# Editing an antibody Fv against an RRM domain-containing protein

The target was an RRM domain-containing protein from Mesangiospermae.

Target sequence: MDCVVQNYTAGNPAPVLYVKNLAKDVIADDFYYIFGSLFGSVEAAKSGLQVKLMQEGRMRGQAFLTFPSIELAHLALNRVNGYVLKGKPMIIQFGRNPLLLKLDLVHLLYNR

Starting heavy chain (HC) and light chain (LC), each numbered sequentially: VH: QVQLQESGAEVMKPGASVKISCKATGYTSNNNYIEWVKQRPGHGLEWIGEILTGSGRTYYNEKFKGKATFTADTSSNTAYMQLSSLTSEDSAVYYCARLIIDGMYWGQGTTLTVSS VL: DIELTQSPATLSVTPGDSVSLSCRASQSVNKLLHWYQQKSHESPRLLIKYATKLESGIPSRFSGSGSGTDFTLSINSVETEDFGMYFCQQLASKPFTFGGGTKLEIK

Backbone model:
């Protein structure tokens, strides 16, 4: 049963997906390949999808994916949640406005 | 533009198995979602499930588990649906379709007749 | 499974009439709903995507509205080419179910 699609609301709808449980060797191009199947091509995914991959620190193994619209983020969540990428199933949910924004700001300050 | 071409009509006996093909042309990726849909007069459209051709990842509508099996051949850009233990309830038009963010784009359909 | 209920089952009209077709979902599908037209012996044809977005090449007399559970396909001034079956499909949860259809026929 896909509980995330049927019973889960991750807060306010947003065009951002939060991805957890990523293998250590995942790179941004992996997302363009995977989501190319939804966008129609890898080139379309590179144009439409913004990938922020956390590769160090306590957020390692996590990513934020920004879609052109809330509807497309929702469709992507429904299609791709649980996809096994490099040996680990991705756990995908909508990004949360206040909490995820604060985490993004902390990450930006830390990278300085 | 992507085009989907399905195999021709089939006439089968009860208890047999059949394999319907769906060849995709006009795109460069081998990693595509292919949907399968059944249409029987009086029963509307039923989503059977999907395959992601590059990985072989499948999802089946519970109603069709044990009836339908999806496979794909990435070298020929062809997806397949096998229907097993055929009965008259399996007589229908079967569509393959490509589902992307721009919409859903259909093959021409394959008519299956299971005659007793 | 998310059930889609289309009404009416049959709609008999004269060319030039304006009509509305209903699709109701058993739970929220947000805007993840497509509308299709199917003429006899043809594959479905995408008309409206994401509840409200007109597909390229579809006449502007077609429009879609709604979100959540209640959706409407509208045809302003029906033309003879518009007669056929109309289906909705949700893409919010697998299985990606279809409605039972509305037959648009000439009166």
């Amino acid at each position: 049963m896909d509980c995330v699609v049927q019973n889960y609301t991750a807060g306010n709808p947003a065009p951002v997906l939060y991805v957890k449980n990523l293998a250590k060797d995942v790179i941004a191009d992996d997302f363009y390949y995977i989501f190319g199947s939804l966008f129609g091509s890898v080139e379309a995914a590179k144009s439409g999808l913004q990938v922020k991959l956390m590769q160090e620190g306590r957020m390692r193994g996590q990513a934020f994916l920004t879609f052109p619209s809330i509807e497309l983020a929702h469709l992507a969540l429904n299609r791709v949640n649980g996809y096994v990428l490099k040996g680990k199933p991705m756990i995908i949910q909508f990004g949360r406005n206040p909490l995820l924004l604060k985490l993004d700001l902390v990450h930006l300050l830390y990278n300085r | 533009q992507v085009q989907l071409q399905e195999s021709g009509a089939e006439v089968m006996k009860p208890g047999a198995s059949v394999k319907i093909s769906c060849k995709a042309t006009g795109y460069t990726s081998n990693n595509n979602y292919i949907e399968w849909v059944k249409q029987r007069p009086g029963h509307g459209l039923e989503w059977i499930g999907e395959i992601l051709t590059g990985s072989g990842r499948t999802y089946y509508n519970e109603k069709f588990k044990g009836k339908a099996t999806f496979t794909a051949d990435t070298s020929s850009n062809t997806a397949y649906m096998q229907l097993s233990s055929l009965t008259s309830e399996d007589s229908a038009v079967y569509y393959c379709a490509r589902l992307i963010i721009d919409g859903m784009y259909w093959g021409q359909g394959t008519t299956l007749t299971v005659s007793s | 499974d998310i059930e889609l209920t289309q009404s009416p089952a049959t709609l008999s009209v004269t060319p030039g009439d304006s009509v509305s077709l209903s699709c109701r979902a058993s739970q929220s599908v947000n805007k993840l709903l497509h509308w299709y037209q199917q003429k006899s012996h043809e594959s479905p044809r995408l008309l409206i995507k994401y509840a409200t977005k007109l597909e390229s090449g579809i006449p502007s007399r077609f429009s879609g509205s709604g979100s959540g559970t209640d959706f409407t396909l509208s045809i302003n001034s029906v033309e003879t080419e518009d007669f056929g079956m109309y289906f909705c499909q949700q893409l919010a949860s697998k299985p990606f179910t279809f409605g039972g259809g509305t037959k648009l026929e000439i009166k």

All structures and binding effects described here were predicted by computation, and none was measured.

## Round 1: HC Glu35

Editing HC glutamate 35 to aspartate was predicted to be helpful, and the variant became the current lead. Both acids formed a salt bridge from CDR-H1 to target Arg79, while LC Lys94 stopped resting against that arginine after the edit. The shorter side chain may have accommodated Arg79 better, though no new contact accounted for the gain.

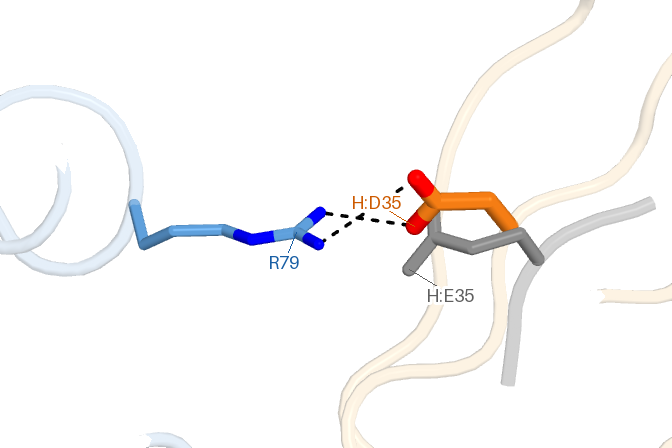
HC glutamate 35 (gray) to aspartate (orange), with target Arg79 (blue). In every panel, a dashed line is a polar contact in that particular model; the description keeps to bonds found in a majority of the models.

## Round 2: HC Asn31

HC asparagine 31 to valine was expected to hurt badly and was dropped. In CDR-H1, asparagine had touched target Tyr33 and hydrogen-bonded to its backbone. Valine instead met target Ile34 and Tyr83, with a backbone hydrogen bond to Ser37. HC Tyr27 gained contacts while HC Arg57 and Ile100 lost some, suggesting that removing the polar side chain shifted the heavy chain unfavorably.

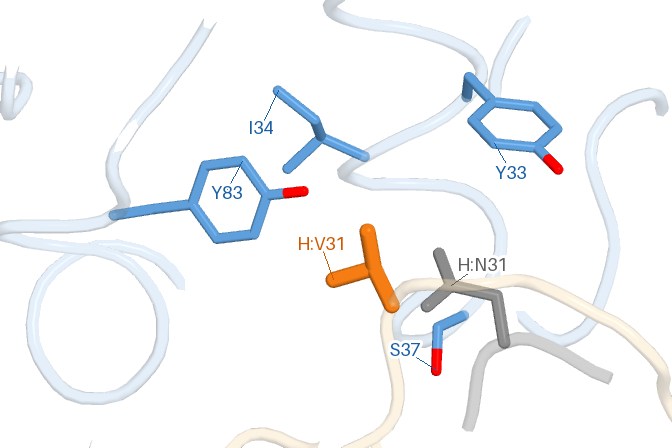
HC asparagine 31 to valine, with target Tyr33, Ile34, Ser37 and Tyr83.

## Round 3: LC Leu91

LC leucine 91 to glutamate was predicted to be harmful, so leucine stayed. Glutamate preserved this CDR-L3 position's packing against target Leu75 and backbone hydrogen bond to Asn78, and added a salt bridge to Arg79. Placing a charge beside a nonpolar leucine may have cost more than the bridge returned.

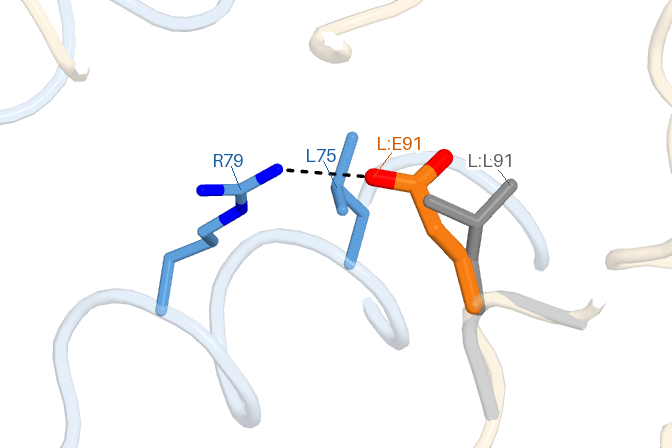
LC leucine 91 to glutamate, with target Leu75 and Arg79.

## Round 4: LC Leu32

Changing LC leucine 32 to isoleucine was expected to hurt greatly, and the current lead stood. Leucine reached from CDR-L1 to target Glu71, His74 and Leu75, whereas isoleucine reached only His74. Branching closer to the backbone probably spoiled the fit along this helix.

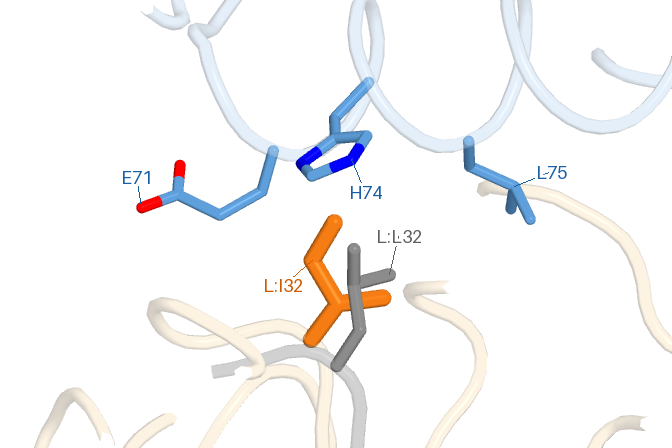
LC leucine 32 to isoleucine, with target Glu71, His74 and Leu75.

## Round 5: HC Arg57

HC arginine 57 to threonine was predicted to be harmful and was set aside. The CDR-H2 arginine had hydrogen-bonded to the backbone of target Arg79 and Asn81 and lain against Tyr83. Threonine only grazed Tyr83 and was presumably too short to replace those bonds.

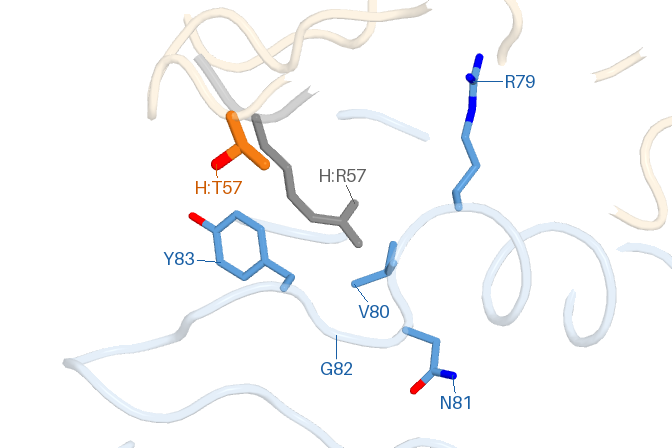
HC arginine 57 to threonine, with target Arg79, Asn81 and Tyr83.

## Round 6: HC Tyr33

HC tyrosine 33 to arginine was expected to hurt severely and was discarded. This CDR-H1 ring had nestled against target Ser37, Leu38 and Arg79, with a hydrogen bond to the Arg79 backbone. The variant could not be placed reliably, so repulsion between the arginines remained only a possible explanation.

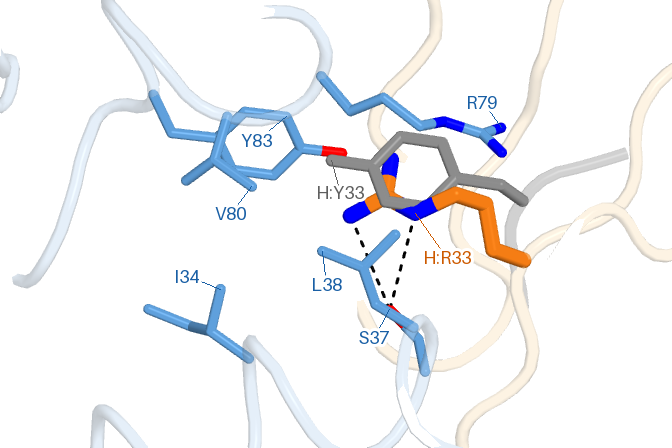
HC tyrosine 33 to arginine, with target Ser37, Leu38, Arg79 and Tyr83.

## Round 7: HC Tyr33

Editing HC tyrosine 33 to proline was predicted to be very harmful, and tyrosine remained. The modelled complex was too uncertain to assign contacts. Proline lacks the aromatic ring and hydroxyl and constrains the backbone, so it probably could not reproduce tyrosine's fit.

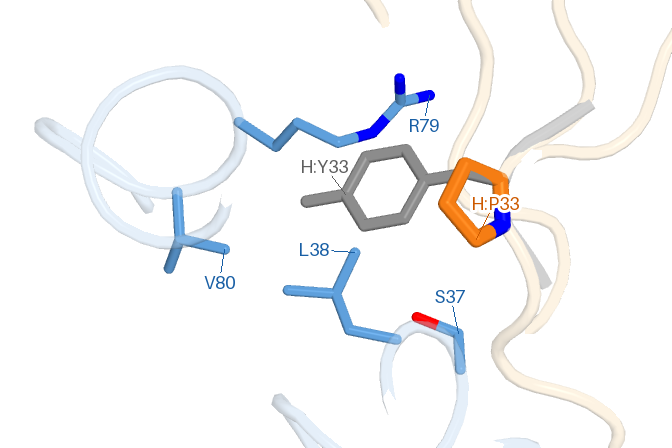
HC tyrosine 33 to proline, with target Ser37, Leu38 and Arg79.

## Round 8: HC Arg57

HC arginine 57 to valine was expected to hurt considerably and was not kept. Valine still leaned on target Tyr83, but the hydrogen bonds to the Arg79 and Asn81 backbone disappeared. Together with threonine, this suggested that the position needed arginine's reach and hydrogen-bond donors.

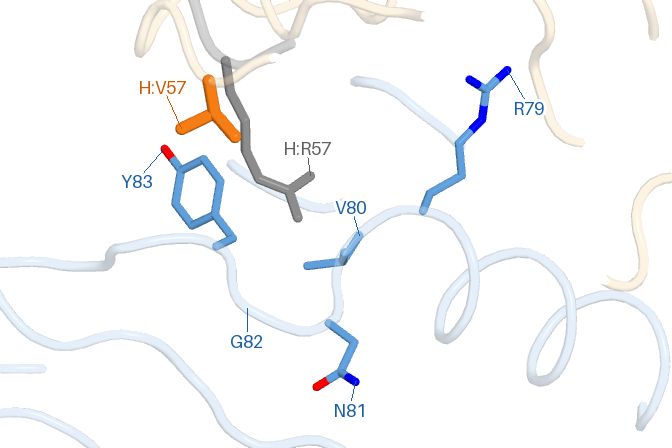
HC arginine 57 to valine, with target Arg79, Asn81 and Tyr83.

## Round 9: LC Pro95

LC proline 95 to threonine was expected to help and joined HC Asp35 in the current lead. Neither residue touched the target consistently. Nearby, LC Ser93 gained a backbone hydrogen bond to target Arg79, and HC Ile100 traded contact with target Gly40 for Leu75 and Arg79. The HC Asp35 salt bridge disappeared, as did the backbone bond between HC Ile101 and target Leu38. Removing proline's constraint may have let CDR-L3 and its neighbors resettle.

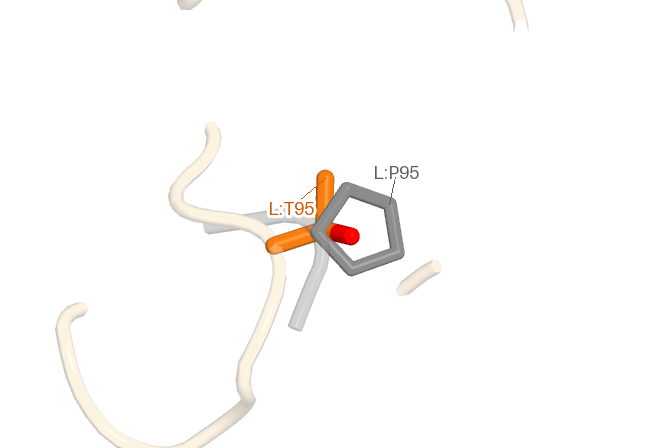
LC proline 95 to threonine, with no target residue near enough to draw.

## Round 10: LC Asn30

Changing LC asparagine 30 to leucine was predicted to be harmless but no real improvement, leaving the current lead unchanged. Asparagine had only brushed target Pro13, while leucine settled against His74. This CDR-L1 position seemed to contribute little with either side chain.

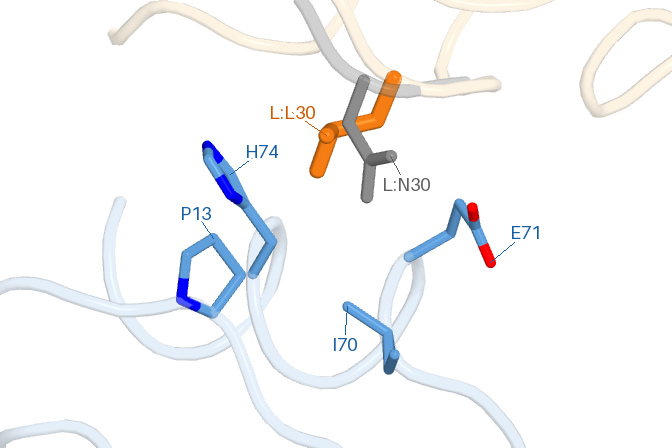
LC asparagine 30 to leucine, with target Pro13 and His74.

## Round 11: HC Glu50

HC glutamate 50 to aspartate was expected to hurt and was dropped. Aspartate kept the salt bridge from CDR-H2 to target Arg79 and also packed against it, while LC Lys94 lost contact with target Asn78. The shorter acid may have held Arg79 in a less favorable position.

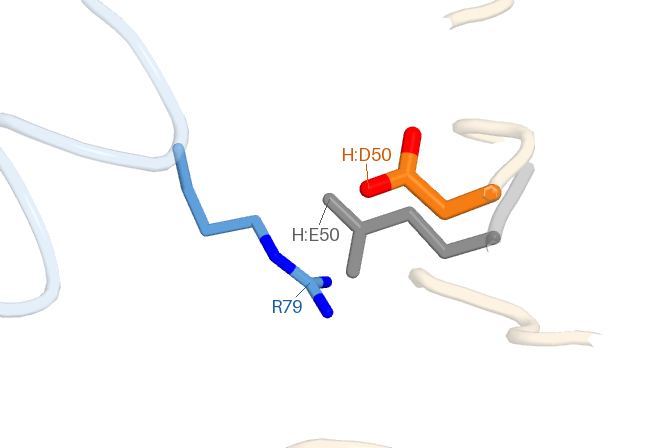
HC glutamate 50 to aspartate, with target Arg79.

## Round 12: LC Phe96

LC phenylalanine 96 to asparagine was predicted to be roughly neutral and was not adopted. The CDR-L3 ring's packing against target Leu75 and Arg79 gave way to a hydrogen bond with Arg79. HC Asn31 gained hydrogen bonding to target Ser37, while HC Tyr33 lost its bond to the Arg79 backbone. Gains and losses apparently balanced.

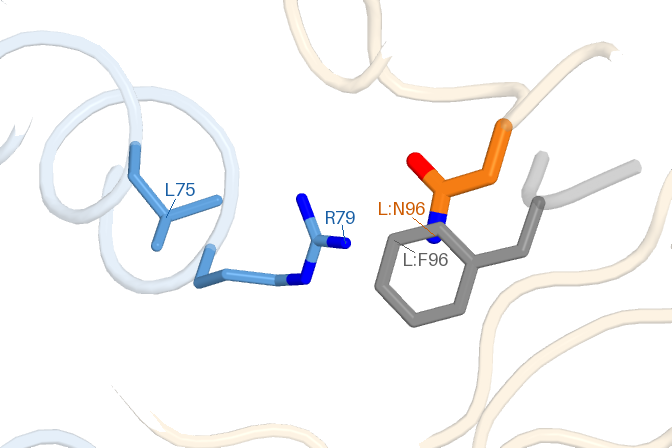
LC phenylalanine 96 to asparagine, with target Leu75 and Arg79.

## Round 13: HC Tyr33

HC tyrosine 33 to aspartate was predicted to be strongly harmful, so the current lead stood. Aspartate formed a salt bridge with target Arg79 but gave up tyrosine's hydrogen bond and its packing against Ser37, Leu38 and Arg79. As with arginine and proline, losing the broad ring was a likely cause.

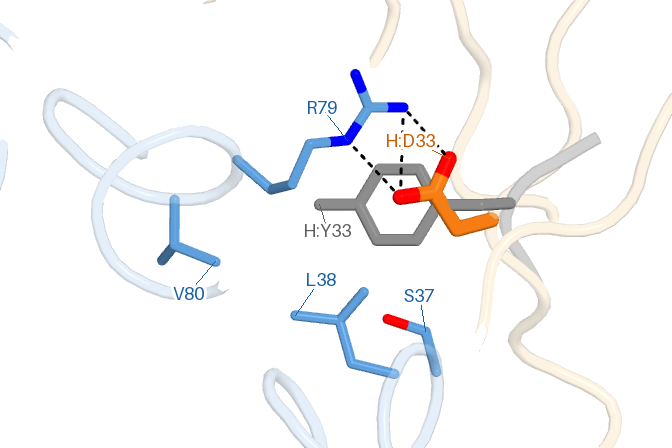
HC tyrosine 33 to aspartate, with target Ser37, Leu38 and Arg79.

## Round 14: LC Lys94

Editing LC lysine 94 to phenylalanine was expected to hurt badly, and lysine stayed. Both residues touched target Asn78 and made a backbone hydrogen bond to Arg79, so the direct contacts did not explain the result. The rigid ring may have disturbed CDR-L3, where LC Phe96 lost contact with target Leu75.

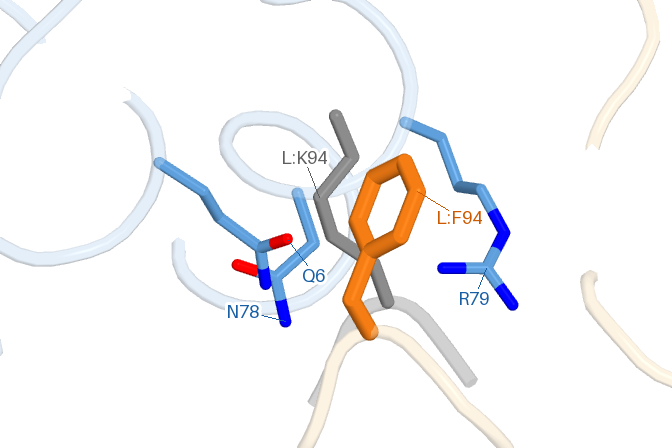
LC lysine 94 to phenylalanine, with target Gln6, Asn78 and Arg79.

## Round 15: LC Ala92

LC alanine 92 to threonine was predicted to be harmful and was set aside. Alanine's backbone had hydrogen-bonded to target His74 and Asn78, but threonine retained only the bond to Asn78. A branched side chain perhaps hindered the close approach of CDR-L3 to the helix.

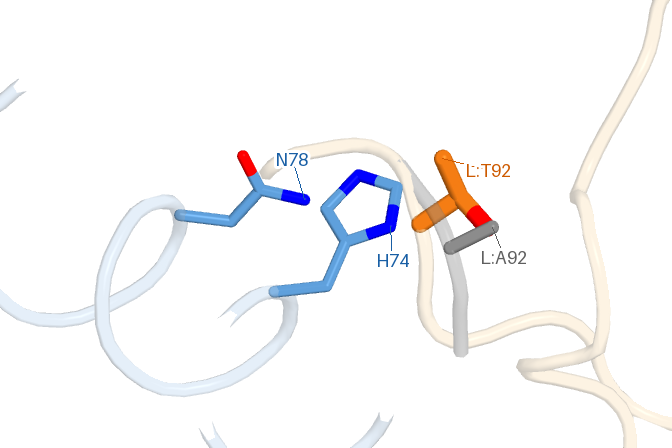
LC alanine 92 to threonine, with target His74 and Asn78.

## Round 16: HC Leu52

HC leucine 52 to tyrosine was expected to hurt greatly and was discarded. Either CDR-H2 side chain rested against target Tyr83, leaving no clear local explanation. Contacts shifted as far away as the light chain, so the larger ring may have altered how the Fv sat.

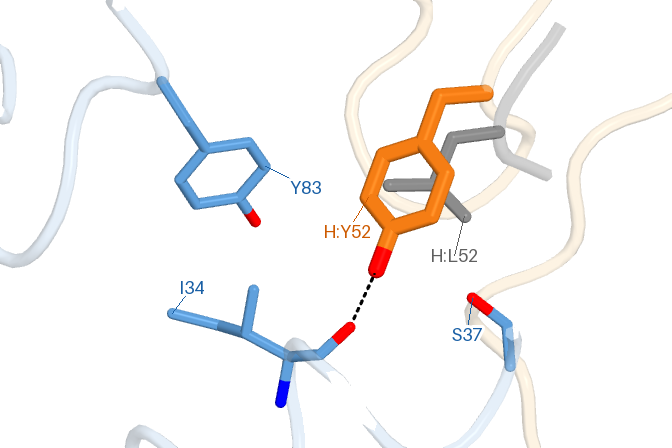
HC leucine 52 to tyrosine, with target Ile34, Ser37 and Tyr83.

## Round 17: HC Asp102

HC aspartate 102 to serine was predicted to be helpful and entered the current lead. Neither CDR-H3 residue made lasting contact with the target. HC Asn31 gained hydrogen bonds to target Ser37 and HC Glu50 packed against Arg79, while HC Ile100 and LC Ser93 lost the contacts acquired in round 9. The benefit was probably indirect, through the loop's charge or shape.

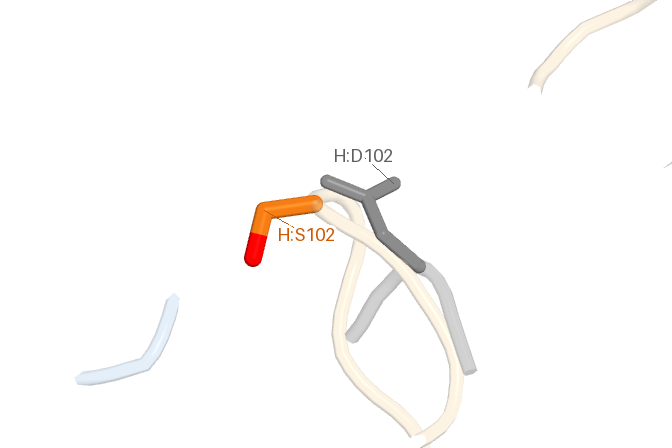
HC aspartate 102 to serine, with no target residue near enough to draw.

## The resulting design

The best design combined HC glutamate 35 to aspartate, LC proline 95 to threonine and HC aspartate 102 to serine. It was predicted to be far better than the start, with a confidently modelled interface. None of the edited residues held a steady target contact in that complex.

Final sequence: VH: QVQLQESGAEVMKPGASVKISCKATGYTSNNNYIDWVKQRPGHGLEWIGEILTGSGRTYYNEKFKGKATFTADTSSNTAYMQLSSLTSEDSAVYYCARLIISGMYWGQGTTLTVSS VL: DIELTQSPATLSVTPGDSVSLSCRASQSVNKLLHWYQQKSHESPRLLIKYATKLESGIPSRFSGSGSGTDFTLSINSVETEDFGMYFCQQLASKTFTFGGGTKLEIK

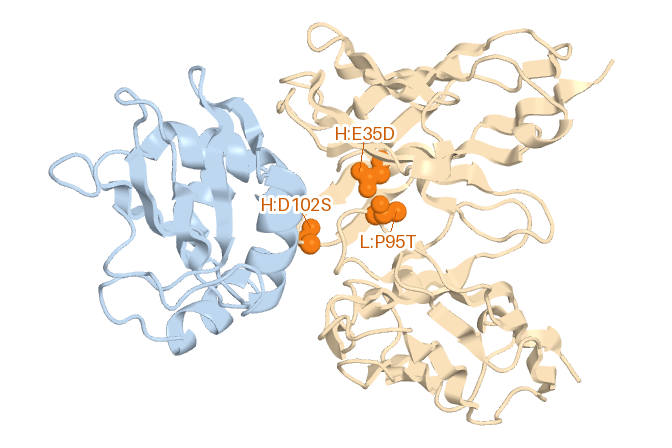
The whole final complex, with the target pale blue, the binder pale orange and the edited side chains as orange spheres.

## What the predictions favored

Around target Arg79, the predictions favored tyrosine at HC 33, the longer acid at HC 50, the shorter acid at HC 35 and arginine at HC 57 to reach the target backbone. Leucine suited HC 52 beside target Tyr83, and polar asparagine suited HC 31 near target Tyr33 and Ser37. Nonpolar HC Leu99, Ile100 and Ile101 together covered target Arg79, Leu38, Phe39 and Leu72, though they were never varied.

Along the target helix from Glu71 to Arg79, the preferred residues were leucine at LC 32 and 91, small alanine at LC 92 and flexible lysine at LC 94. LC 30 tolerated leucine, and LC 96 tolerated asparagine.

The predicted gains came from small polar residues next to the contacting positions. The edits to avoid were trading packing for another salt bridge to target Arg79, adding aromatic bulk at HC 52 or LC 94, and placing beta-branched side chains at HC 31, HC 57, LC 32 or LC 92.